# Replacements in a minibinder against a Chitinophagaceae OmpA family protein

The target was an OmpA family protein from Chitinophagaceae.

Target sequence: MRMTSKAVYYILALSIVLAACKGMTKTQKGAIIGTTGGAAVGAVIGRASGNTALGTIIGAAVGGTAGVLIGKKMDKQAEEIKKDVPNAKVERVGEGIEIEFESKVLFDYDQAGLKSEAKTSLNEFVSILKKYPDTNIEIQGHTDNKGSDAYNDGLSQRRANSVMMYLIDRGIPNSRMNPRAMGENHPKYSNDTEEGRAQNRRVEFLITANEKMKSDAKKEAGSGQ

Starting minibinder: EDYYSMNDKEMKEYLTELLDNDPKFAKGFKKYLKKKGLKFSKDIDEQLFNALWDFYVEQRIAQ

Here is the predicted structure of the unmutated complex.
């Protein structure tokens, strides 16, 4: 597998951009620093175009043959989520998986308590998370731009916490999960239409390889040369 | 039933009752607020409600 010269330049250019973040606002720095999977960095960079960022999970990419092996395992996991988890919007992103649920699927309007119907989707998701235990899960609450920033930060935090607590009670270790309150600050869709706002009101799951999965992939890559 | 299914009003009432009736929980929450640079108030506004919910989650995870 050959990387093109353009791919190398993109990696180098990203490194330079990150080093030049000294003048960014508190919110922009928080988005970059507070997100481990790289999706927030992609979202911040993509936001400059006025479109919701088509995020990739950048940060913890292993790359090379090991990265290809991780991606194949993630392809299988993502396919099962698409098939078995109702109302989930699933996308393979780099070496990870991005999963979205619109908030109305999980919660009543302006509430953080899980609906009974949400539990059906989340139970199927739990089954897959147990089948593939060597992943980390970031749980991001997102809102549209209606309401104050402080209110939306609180609501998004409560929603991410409700989801996490449900998954814990269903046997997913808390050490695998990292809840994040994103508030209104990382829109993926337009806030100028109700359709876009409805899609911004969402919970995202970012699934990435944990250290064991990375180590196993590197060993497999080395032995298979 | 399950607290993750409570609406925000129910959850606020539940946590406020816990704060009022469990001195160990209340003491822990005041310590948590001090660590976060927040001040305790009996009038639980949005910021305090969010902090209270977060503290509760931390307590549940630690058990």
């Amino acid at each position: 597998m050959r990387m093109t010269s353009k791919a190398v330049y993109y990696i180098l250019a990203l490194s330079i951009v990150l080093a030049a973040c000294k003048g960014m606002t508190k919110t922009q720095k928080g988005a970059i620093i507070g997100t481990t999977g790289g999706a927030a960095v992609g979202a911040v960079i993509g936001r400059a175009s006025g479109n919701t960022a088509l995020g990739t999970i950048i940060g913890a990419a292993v790359g090379g043959t090991a990265g290809v092996l991780i991606g194949k395992k993630m392809d299988k996991q993502a396919e099962e989520i698409k098939k078995d988890v109702p109302n989930a919007k699933v996308e393979r992103v780099g070496e990870g998986i991005e999963i979205e649920f619109e908030s109305k699927v999980l919660f009543d309007y302006d509430q953080a308590g899980l609906k009974s119907e949400a539990k059906t989707s989340l139970n199927e998701f739990v089954s897959i998370l147990k089948k593939y235990p060597d992943t980390n899960i970031e749980i991001q609450g997102h809102t549209d731009n209606k309401g104050s920033d402080a209110y939306n930060d609180g609501l998004s935090q409560r929603r991410a916490n409700s989801v996490m607590m449900y998954l814990i009670d269903r046997g997913i270790p808390n050490s695998r999960m990292n809840p994040r309150a994103m508030g209104e600050n990382h829109p993926k869709y337009s806030n100028d239409t109700e359709e876009g706002r409805a899609q911004n009101r969402r919970v995202e799951f970012l699934i990435t390889a944990n250290e064991k999965m990375k180590s196993d992939a590197k060993k497999e890559a080395g032995s298979g040369q | 039933e399950d607290y993750y299914s409570m609406n925000d009003k129910e959850m606020k009432e539940y946590l406020t009752e816990l704060l009022d009736n469990d001195p160990k929980f209340a003491k822990g929450f005041k310590k948590y607020l001090k660590k976060k640079g927040l001040k305790f108030s009996k009038d639980i506004d949005e910021q305090l409600f969010n902090a209270l919910w977060d503290f509760y989650v931390e307590q549940r995870i630690a058990q």

All structures and binding outcomes here were predicted computationally, and none was measured in an experiment.

## Round 1: Tyr3Phe + Lys24Glu

The outcome of Tyr3Phe + Lys24Glu was a gain in predicted binding. Binder residue 3, in the N-terminal loop, lay against target Met165 before and after, and phenylalanine plausibly suited that nonpolar side chain. Residue 24, in helix 2, had no stable target contact in either form, so the contacts did not reveal which replacement helped. Both entered the parent sequence, the best design so far.

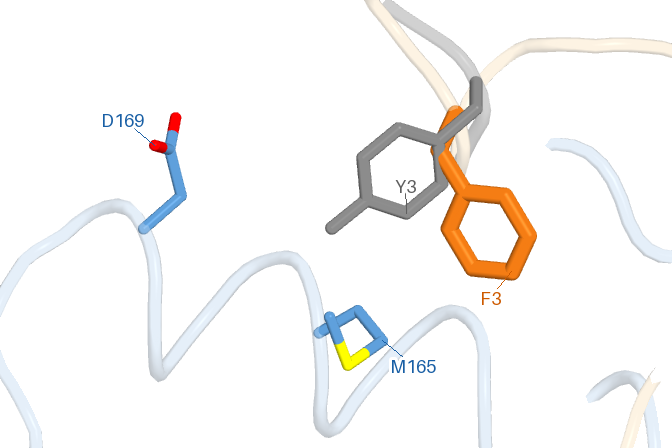
Tyr3Phe beside target Met165 and Asp169, with the old side chain gray, the new one orange and target residues blue. These views use one predicted model apiece and draw its polar contacts as dashes; the discussion ignores those that don't recur across predictions.

## Round 2: Ser5Pro + Phe49Ile

As a result of Ser5Pro + Phe49Ile, predicted affinity fell sharply, and the binder could not be placed reliably. Ser5 had hydrogen-bonded to target Lys119, while Phe49 in helix 3 had rested on target Arg158. Proline lacks a hydroxyl and restricts the backbone, and isoleucine offers arginine no aromatic face. Either could have been responsible, and neither was kept.

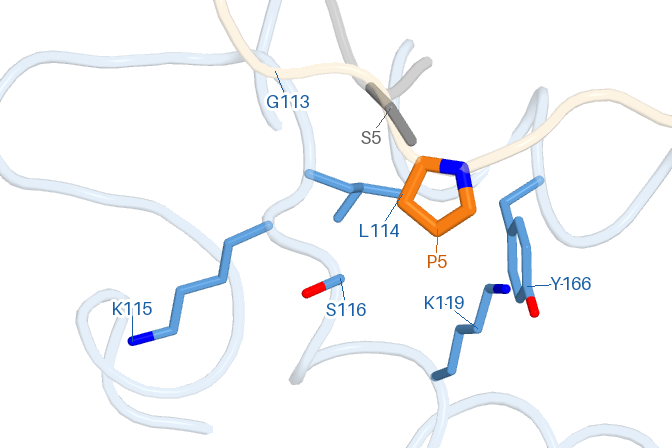
Ser5Pro near target Leu114, Lys119 and Tyr166.

## Round 3: Asp2Glu + Asn50Thr

Asp2Glu + Asn50Thr seemed to enhance predicted affinity. Thr50 kept asparagine's contact with target Gly154 and hydrogen bond to Arg158, and it joined binder Asp54 in newly packing against target Gln157. Binder residue 2 traded a salt bridge with target Lys119 for a position near the like-charged Asp169. That looked unfavorable, making threonine the likelier, though unproven, source of the gain. Both joined the parent sequence.

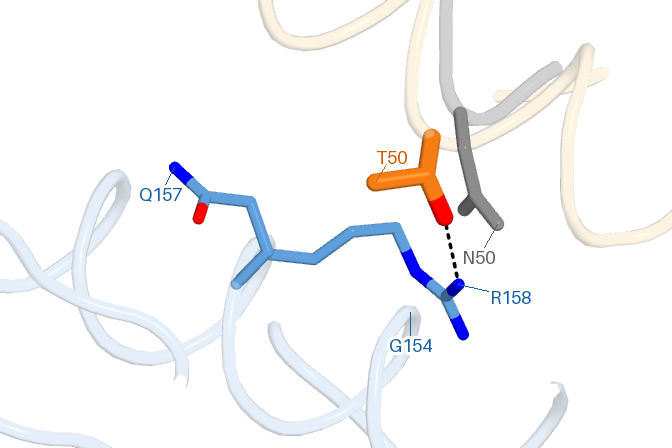
Asn50Thr with target Gly154, Gln157 and Arg158.

## Round 4: Thr50Tyr + Trp53Thr

What Thr50Tyr + Trp53Thr did, basically, was greatly reduce modelled binding. Tyr50 reached target Tyr151 but gave up the Gln157 contact and the hydrogen bond to Arg158. Thr53 still touched Arg158 but not target Ala112, which tryptophan had covered. Binder Asp8 also lost a hydrogen bond to the Ala112 backbone. New contacts from binder Met11 and Ile61 apparently could not compensate, and the pair was dropped.

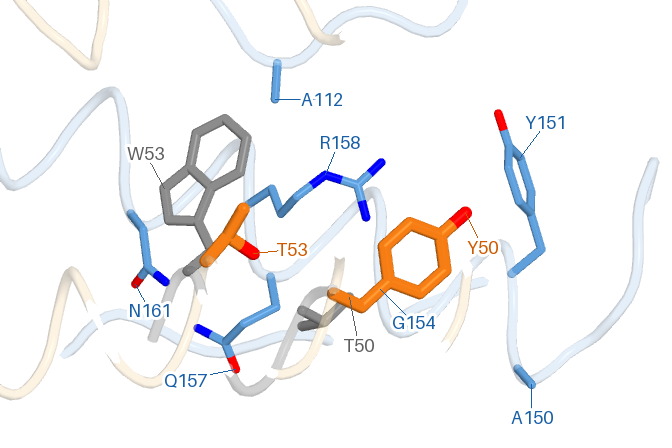
Thr50Tyr + Trp53Thr among target Ala112, Tyr151, Gly154, Gln157 and Arg158.

## Round 5: Phe3Trp + Ile61Val

The outcome of Phe3Trp + Ile61Val was a loss of predicted binding. Trp3 met target Met165 just as phenylalanine had. At the end of helix 3, the shorter Val61 retained target Met165 and Asn174 but lost Ile168. Reduced packing there or extra bulk in the loop may have been the cost. The parent sequence stood.

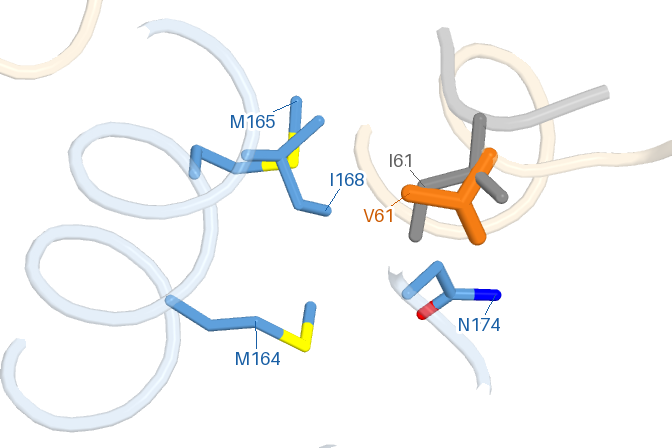
Ile61Val near target Met165, Ile168 and Asn174.

## Round 6: Trp53Phe + Val57Pro

With Trp53Phe + Val57Pro, computed affinity decreased steeply. Phe53 stayed on target Arg158 and exchanged Ala112 for Asn161 and Ser162. Pro57 kept valine's contact with target Met165 but not with Asn161. Proline cannot donate the backbone hydrogen bond a helix needs, so it may have distorted helix 3. The variant was discarded.

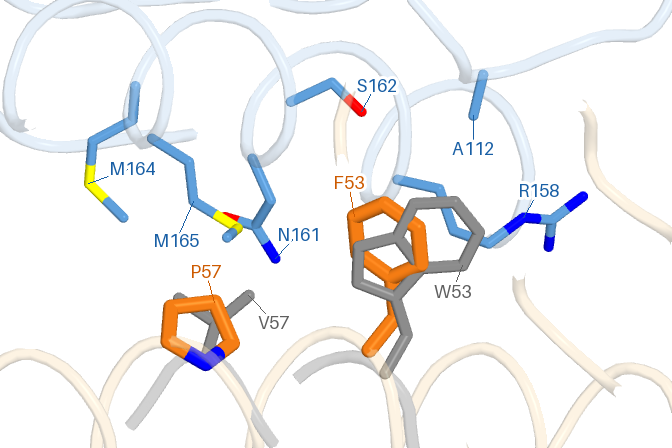
Trp53Phe + Val57Pro facing target Ala112, Arg158, Asn161, Ser162 and Met165.

## Round 7: Tyr4Gly + Asp8Asn

Tyr4Gly + Asp8Asn seemed to diminish predicted affinity severely, leaving no dependable bound arrangement. Binder Tyr4 had packed against target Ser162, Met165, Tyr166 and Asp169, hydrogen-bonded to Asp169, and paired its backbone with that of Leu114. Binder Asp8, in helix 1, had hydrogen-bonded to target Gln111 and Ala112 and formed a salt bridge with Arg158. The ring and the charge were removed together, so their roles could not be separated. Neither replacement was retained.

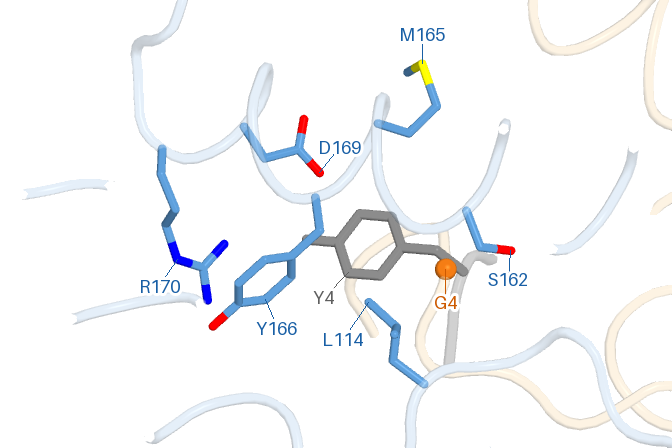
Tyr4Gly with target Leu114, Ser162, Met165, Tyr166 and Asp169.

## Round 8: Tyr4Asn + Thr50Glu

What Tyr4Asn + Thr50Glu did was cut modelled binding drastically, again leaving the binder's placement uncertain. Asparagine can hydrogen-bond but probably could not fill tyrosine's space by target Met165 and Tyr166. Glu50 might have paired with target Arg158, but it replaced a compact side chain that fitted against Gly154 and Gln157. The parent sequence was unchanged.

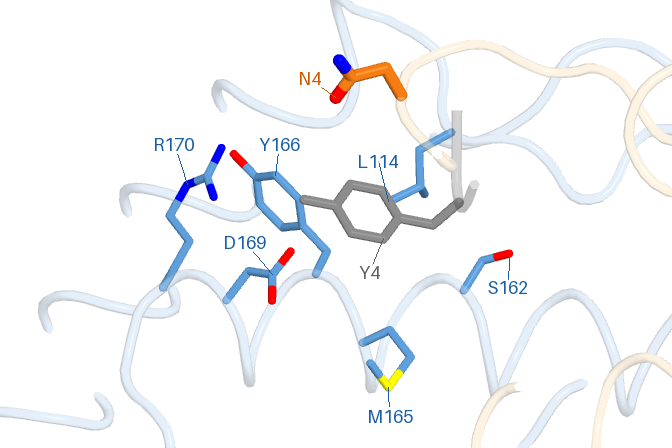
Tyr4Asn, overlaid on the parent's pose, near target Ser162, Met165, Tyr166 and Asp169.

## Round 9: Trp53Phe + Ile61Leu

The outcome of Trp53Phe + Ile61Leu was a large gain in predicted binding. Phe53 left target Ala112 and lay along the target helix, against Arg158, Asn161 and Met165, while neighboring binder Asp54 gained a hydrogen bond to target Gln157. Leu61 kept target Asn174 but lost Met165 and Ile168.

The smaller ring may have let the helices sit together better, although leucine, which favors helices more than isoleucine does, could also have contributed. Since round 6 had also included Phe53, proline now looked the likelier cause of that loss. Both new residues entered the parent sequence.

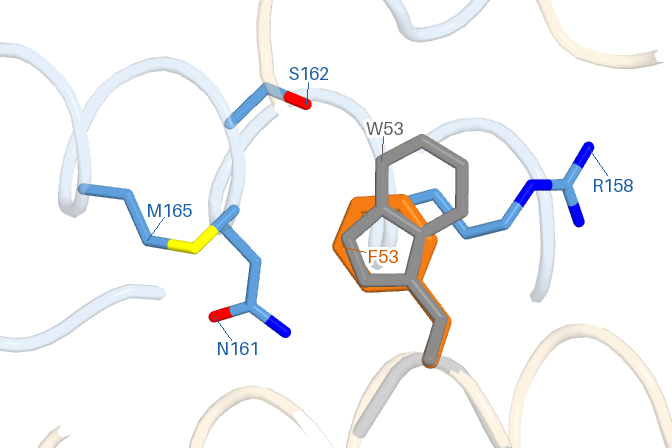
Trp53Phe, with the old binder overlaid on the new pose, beside target Arg158, Asn161, Ser162 and Met165.

## Round 10: Phe53Arg + Asp54Tyr

As a result of Phe53Arg + Asp54Tyr, predicted affinity plunged, and no convincing complex emerged. Arg53 would have put a positive charge where phenylalanine had touched target Arg158. Tyr54 replaced the small carboxylate that had hydrogen-bonded to target Gln157 and Asn161. Repulsion, crowding and lost hydrogen bonds were all plausible causes, and the pair was set aside.

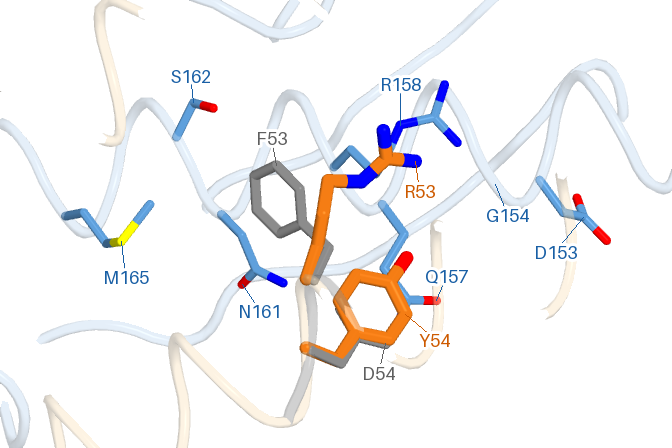
Phe53Arg + Asp54Tyr, overlaid on the parent's pose, with target Gln157, Arg158, Asn161 and Met165.

## Round 11: Lys9Arg + Glu13Leu

Lys9Arg + Glu13Leu seemed to leave predicted affinity essentially intact. Both positions lay in binder helix 1 and made no lasting target contact before or after. Binder Phe53 lost its contact with target Met165, at no evident cost. The parent sequence stayed as it was.

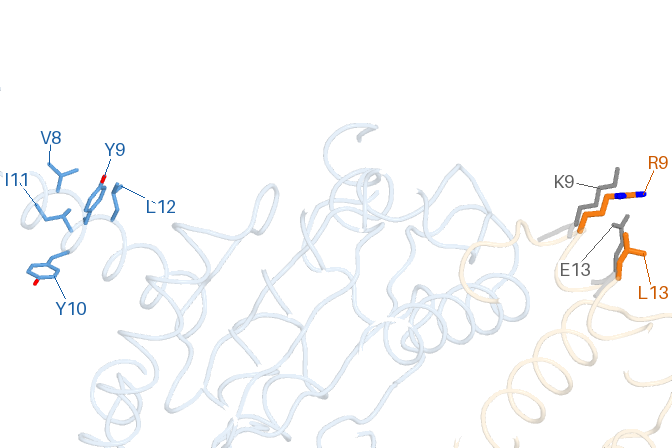
Lys9Arg + Glu13Leu, drawn with target residues Val8 through Leu12.

## Round 12: Lys9Trp + Phe53Trp

What Lys9Trp + Phe53Trp did, basically, was weaken modelled binding substantially. Trp53 returned to target Ala112 and Arg158, giving up Asn161 and Met165, although binder Leu61 picked up Met165. This supported a preference for phenylalanine over tryptophan without proving it, because Trp9 might have done harm despite making no steady target contact. Neither was carried forward.

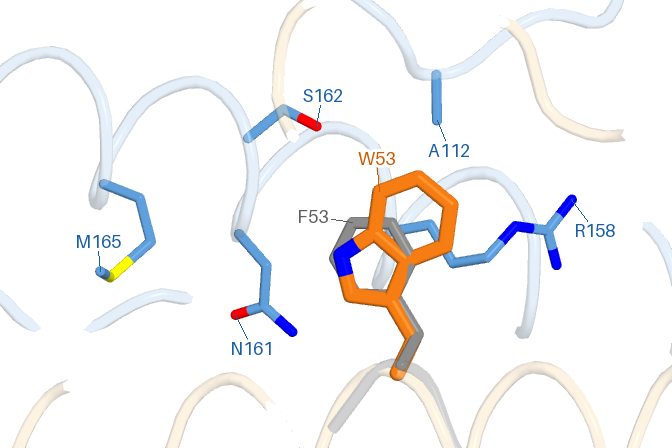
Phe53Trp among target Ala112, Arg158, Asn161 and Met165.

## Round 13: Glu10Ala + Asn21Gln

The outcome of Glu10Ala + Asn21Gln was no real change in predicted binding. Neither helix 1 position engaged the target consistently in either form. The hydrogen bond from binder Asp54 to target Gln157 disappeared, suggesting that it was dispensable. The parent sequence was retained.

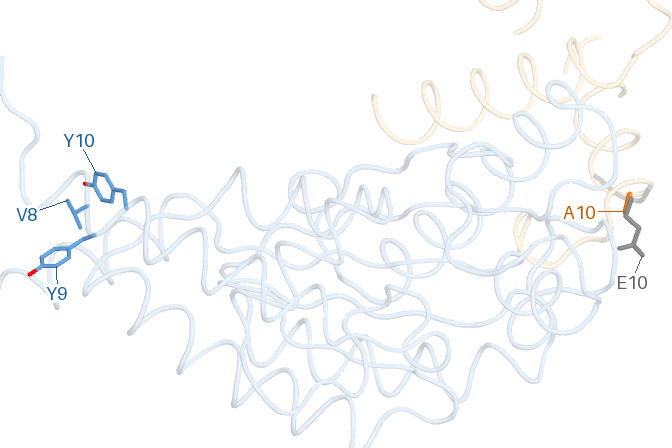
Glu10Ala, drawn with target Val8, Tyr9 and Tyr10.

## Round 14: Glu10Trp + Glu13Trp

With Glu10Trp + Glu13Trp, computed affinity dropped heavily, and no reliable binding position was found. Neither binder glutamate had held a steady target contact, so the interface did not explain this. Alanine at 10 and leucine at 13 had been tolerated separately, which pointed tentatively to aromatic bulk or to losing both charges together. The pair was discarded.

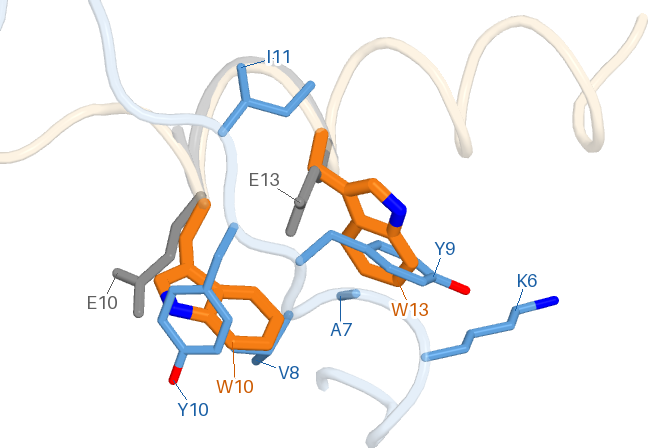
Glu10Trp + Glu13Trp, overlaid on the parent's pose, with target residues Lys6 through Ile11.

## Round 15: Phe53Asn + Leu61Met

Phe53Asn + Leu61Met seemed to leave predicted affinity about where it was. Asn53 still touched target Arg158, lost Met165 and now hydrogen-bonded to Asn161. Met61 added packing against target Met164 and a backbone hydrogen bond to Asn174. Elsewhere, binder Tyr56 reached target Met165, binder Met11 reached Ala112, and the Asp54 bond to Gln157 lapsed. The new contacts may have offset the missing ring, so position 53 did not strictly need an aromatic residue. The parent sequence remained in place.

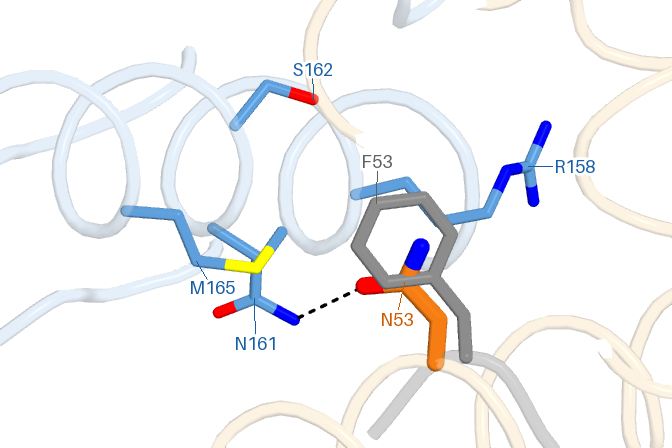
Phe53Asn with target Arg158, Asn161, Ser162 and Met165.

## Round 16: Tyr4Lys + Asp8Gln

What Tyr4Lys + Asp8Gln did was greatly reduce predicted binding, with no credible docked structure. Lys4 could in principle have paired with target Asp169, but it lacked tyrosine's broad packing surface. Gln8 was longer than aspartate and could not form a salt bridge with target Arg158. As in round 7, either loss might have sufficed, and neither replacement was kept.

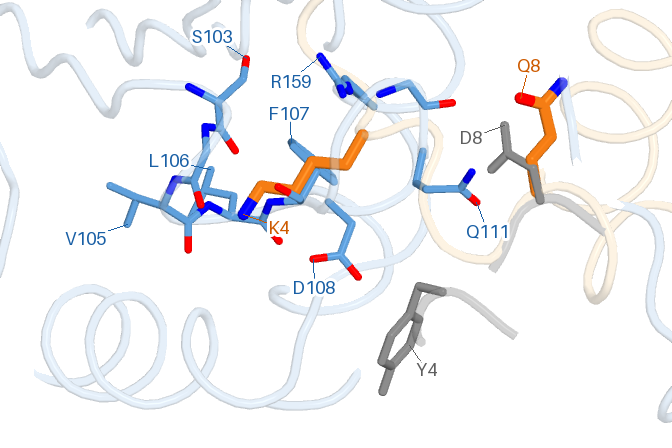
Tyr4Lys + Asp8Gln, overlaid on the parent's pose, with target residues including Phe107, Asp110, Gln111 and Arg159.

## Round 17: Phe49Leu + Asp54Asn

The outcome of Phe49Leu + Asp54Asn was a loss of modelled binding. Leu49 only grazed target Arg158, against which the phenylalanine ring had packed. Asn54 kept the hydrogen bond to target Asn161 but lost touch with Gln157. The Gln157 hydrogen bond had seemed dispensable earlier, so reduced packing or the missing charge was a likelier explanation. The parent sequence stood.

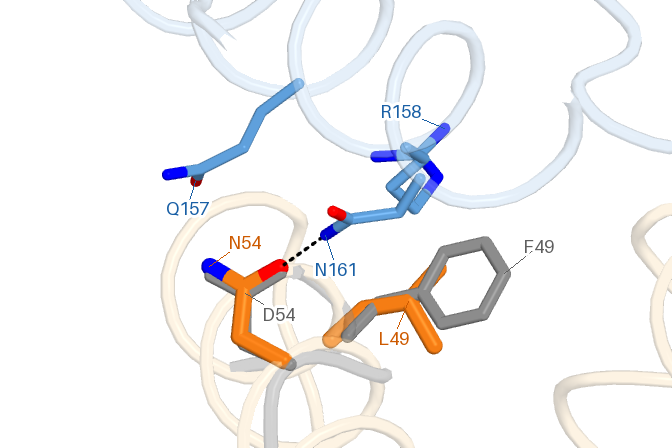
Phe49Leu + Asp54Asn beside target Gln157, Arg158 and Asn161.

## Round 18: Glu10Phe + Glu17Gln

As a result of Glu10Phe + Glu17Gln, predicted affinity fell sharply, and the binder's position became uncertain. Neither helix 1 glutamate had contacted the target steadily, so the contacts offered no explanation. As in round 14, the variant combined an aromatic residue at 10 with the removal of two negative charges. It was not kept.

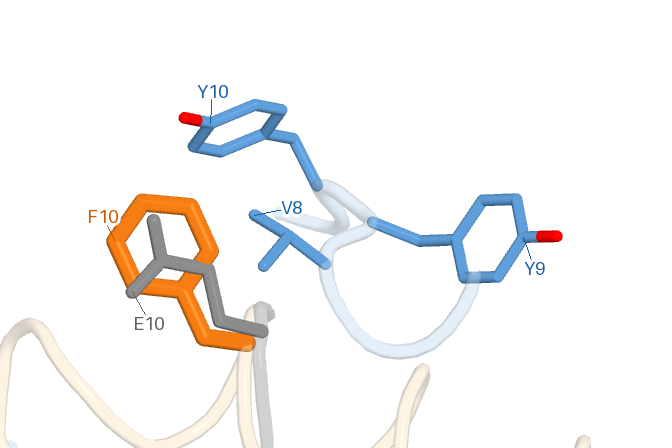
Glu10Phe, overlaid on the parent's pose, with target Val8, Tyr9 and Tyr10.

## The final design and what the target favors

The best design came from round 9 and carried Asp2Glu + Tyr3Phe + Lys24Glu + Asn50Thr + Trp53Phe + Ile61Leu. It was predicted to bind far better than the start, through a confidently modelled interface.

Final sequence: EEFYSMNDKEMKEYLTELLDNDPEFAKGFKKYLKKKGLKFSKDIDEQLFTALFDFYVEQRLAQ

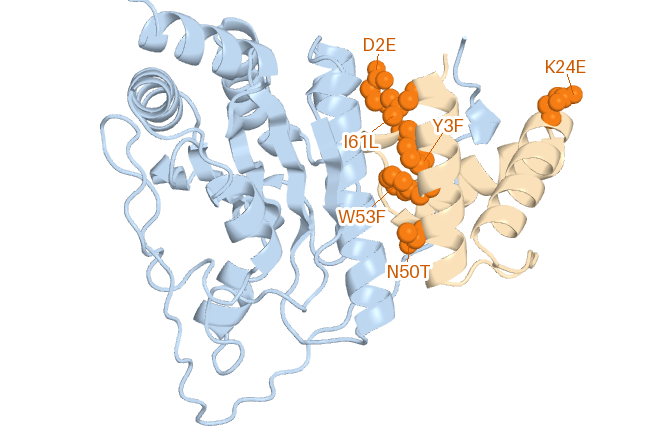
The whole final complex, with the target pale blue, the binder pale orange and side chains that differ from the start as orange spheres.

Because replacements came in pairs, each individual preference remained an inference. Near the binder's N-terminus, the predictions favored Phe3 against target Met165, the Tyr4 ring among target Ser162, Met165, Tyr166 and Asp169, and the Ser5 hydroxyl near target Lys119. They also favored a short acid, Asp8, bridging target Arg158 and the loop at Gln111 and Ala112.

Along helix 3, they favored surrounding target Arg158 with an acid at 46, an aromatic ring at 49 and a compact hydrogen-bonding threonine at 50. Phenylalanine at 53 suited target Arg158, Asn161 and Met165, although asparagine did about as well when paired with Met61. Asp54 supplied a hydrogen bond to target Asn161, Val57 covered Asn161 and Met165, and Arg60 formed a salt bridge with target Asp169. Leucine or methionine at 61 fitted beside target Asn174.

The predictions disfavored variants that removed Tyr4, Asp8 or Phe49, put proline at 5 or 57, enlarged residue 50 or 54, or brought a positive charge to 53. They also argued against large aromatic residues at 9, 10 and 13, even though those binder positions made no steady contact with the target.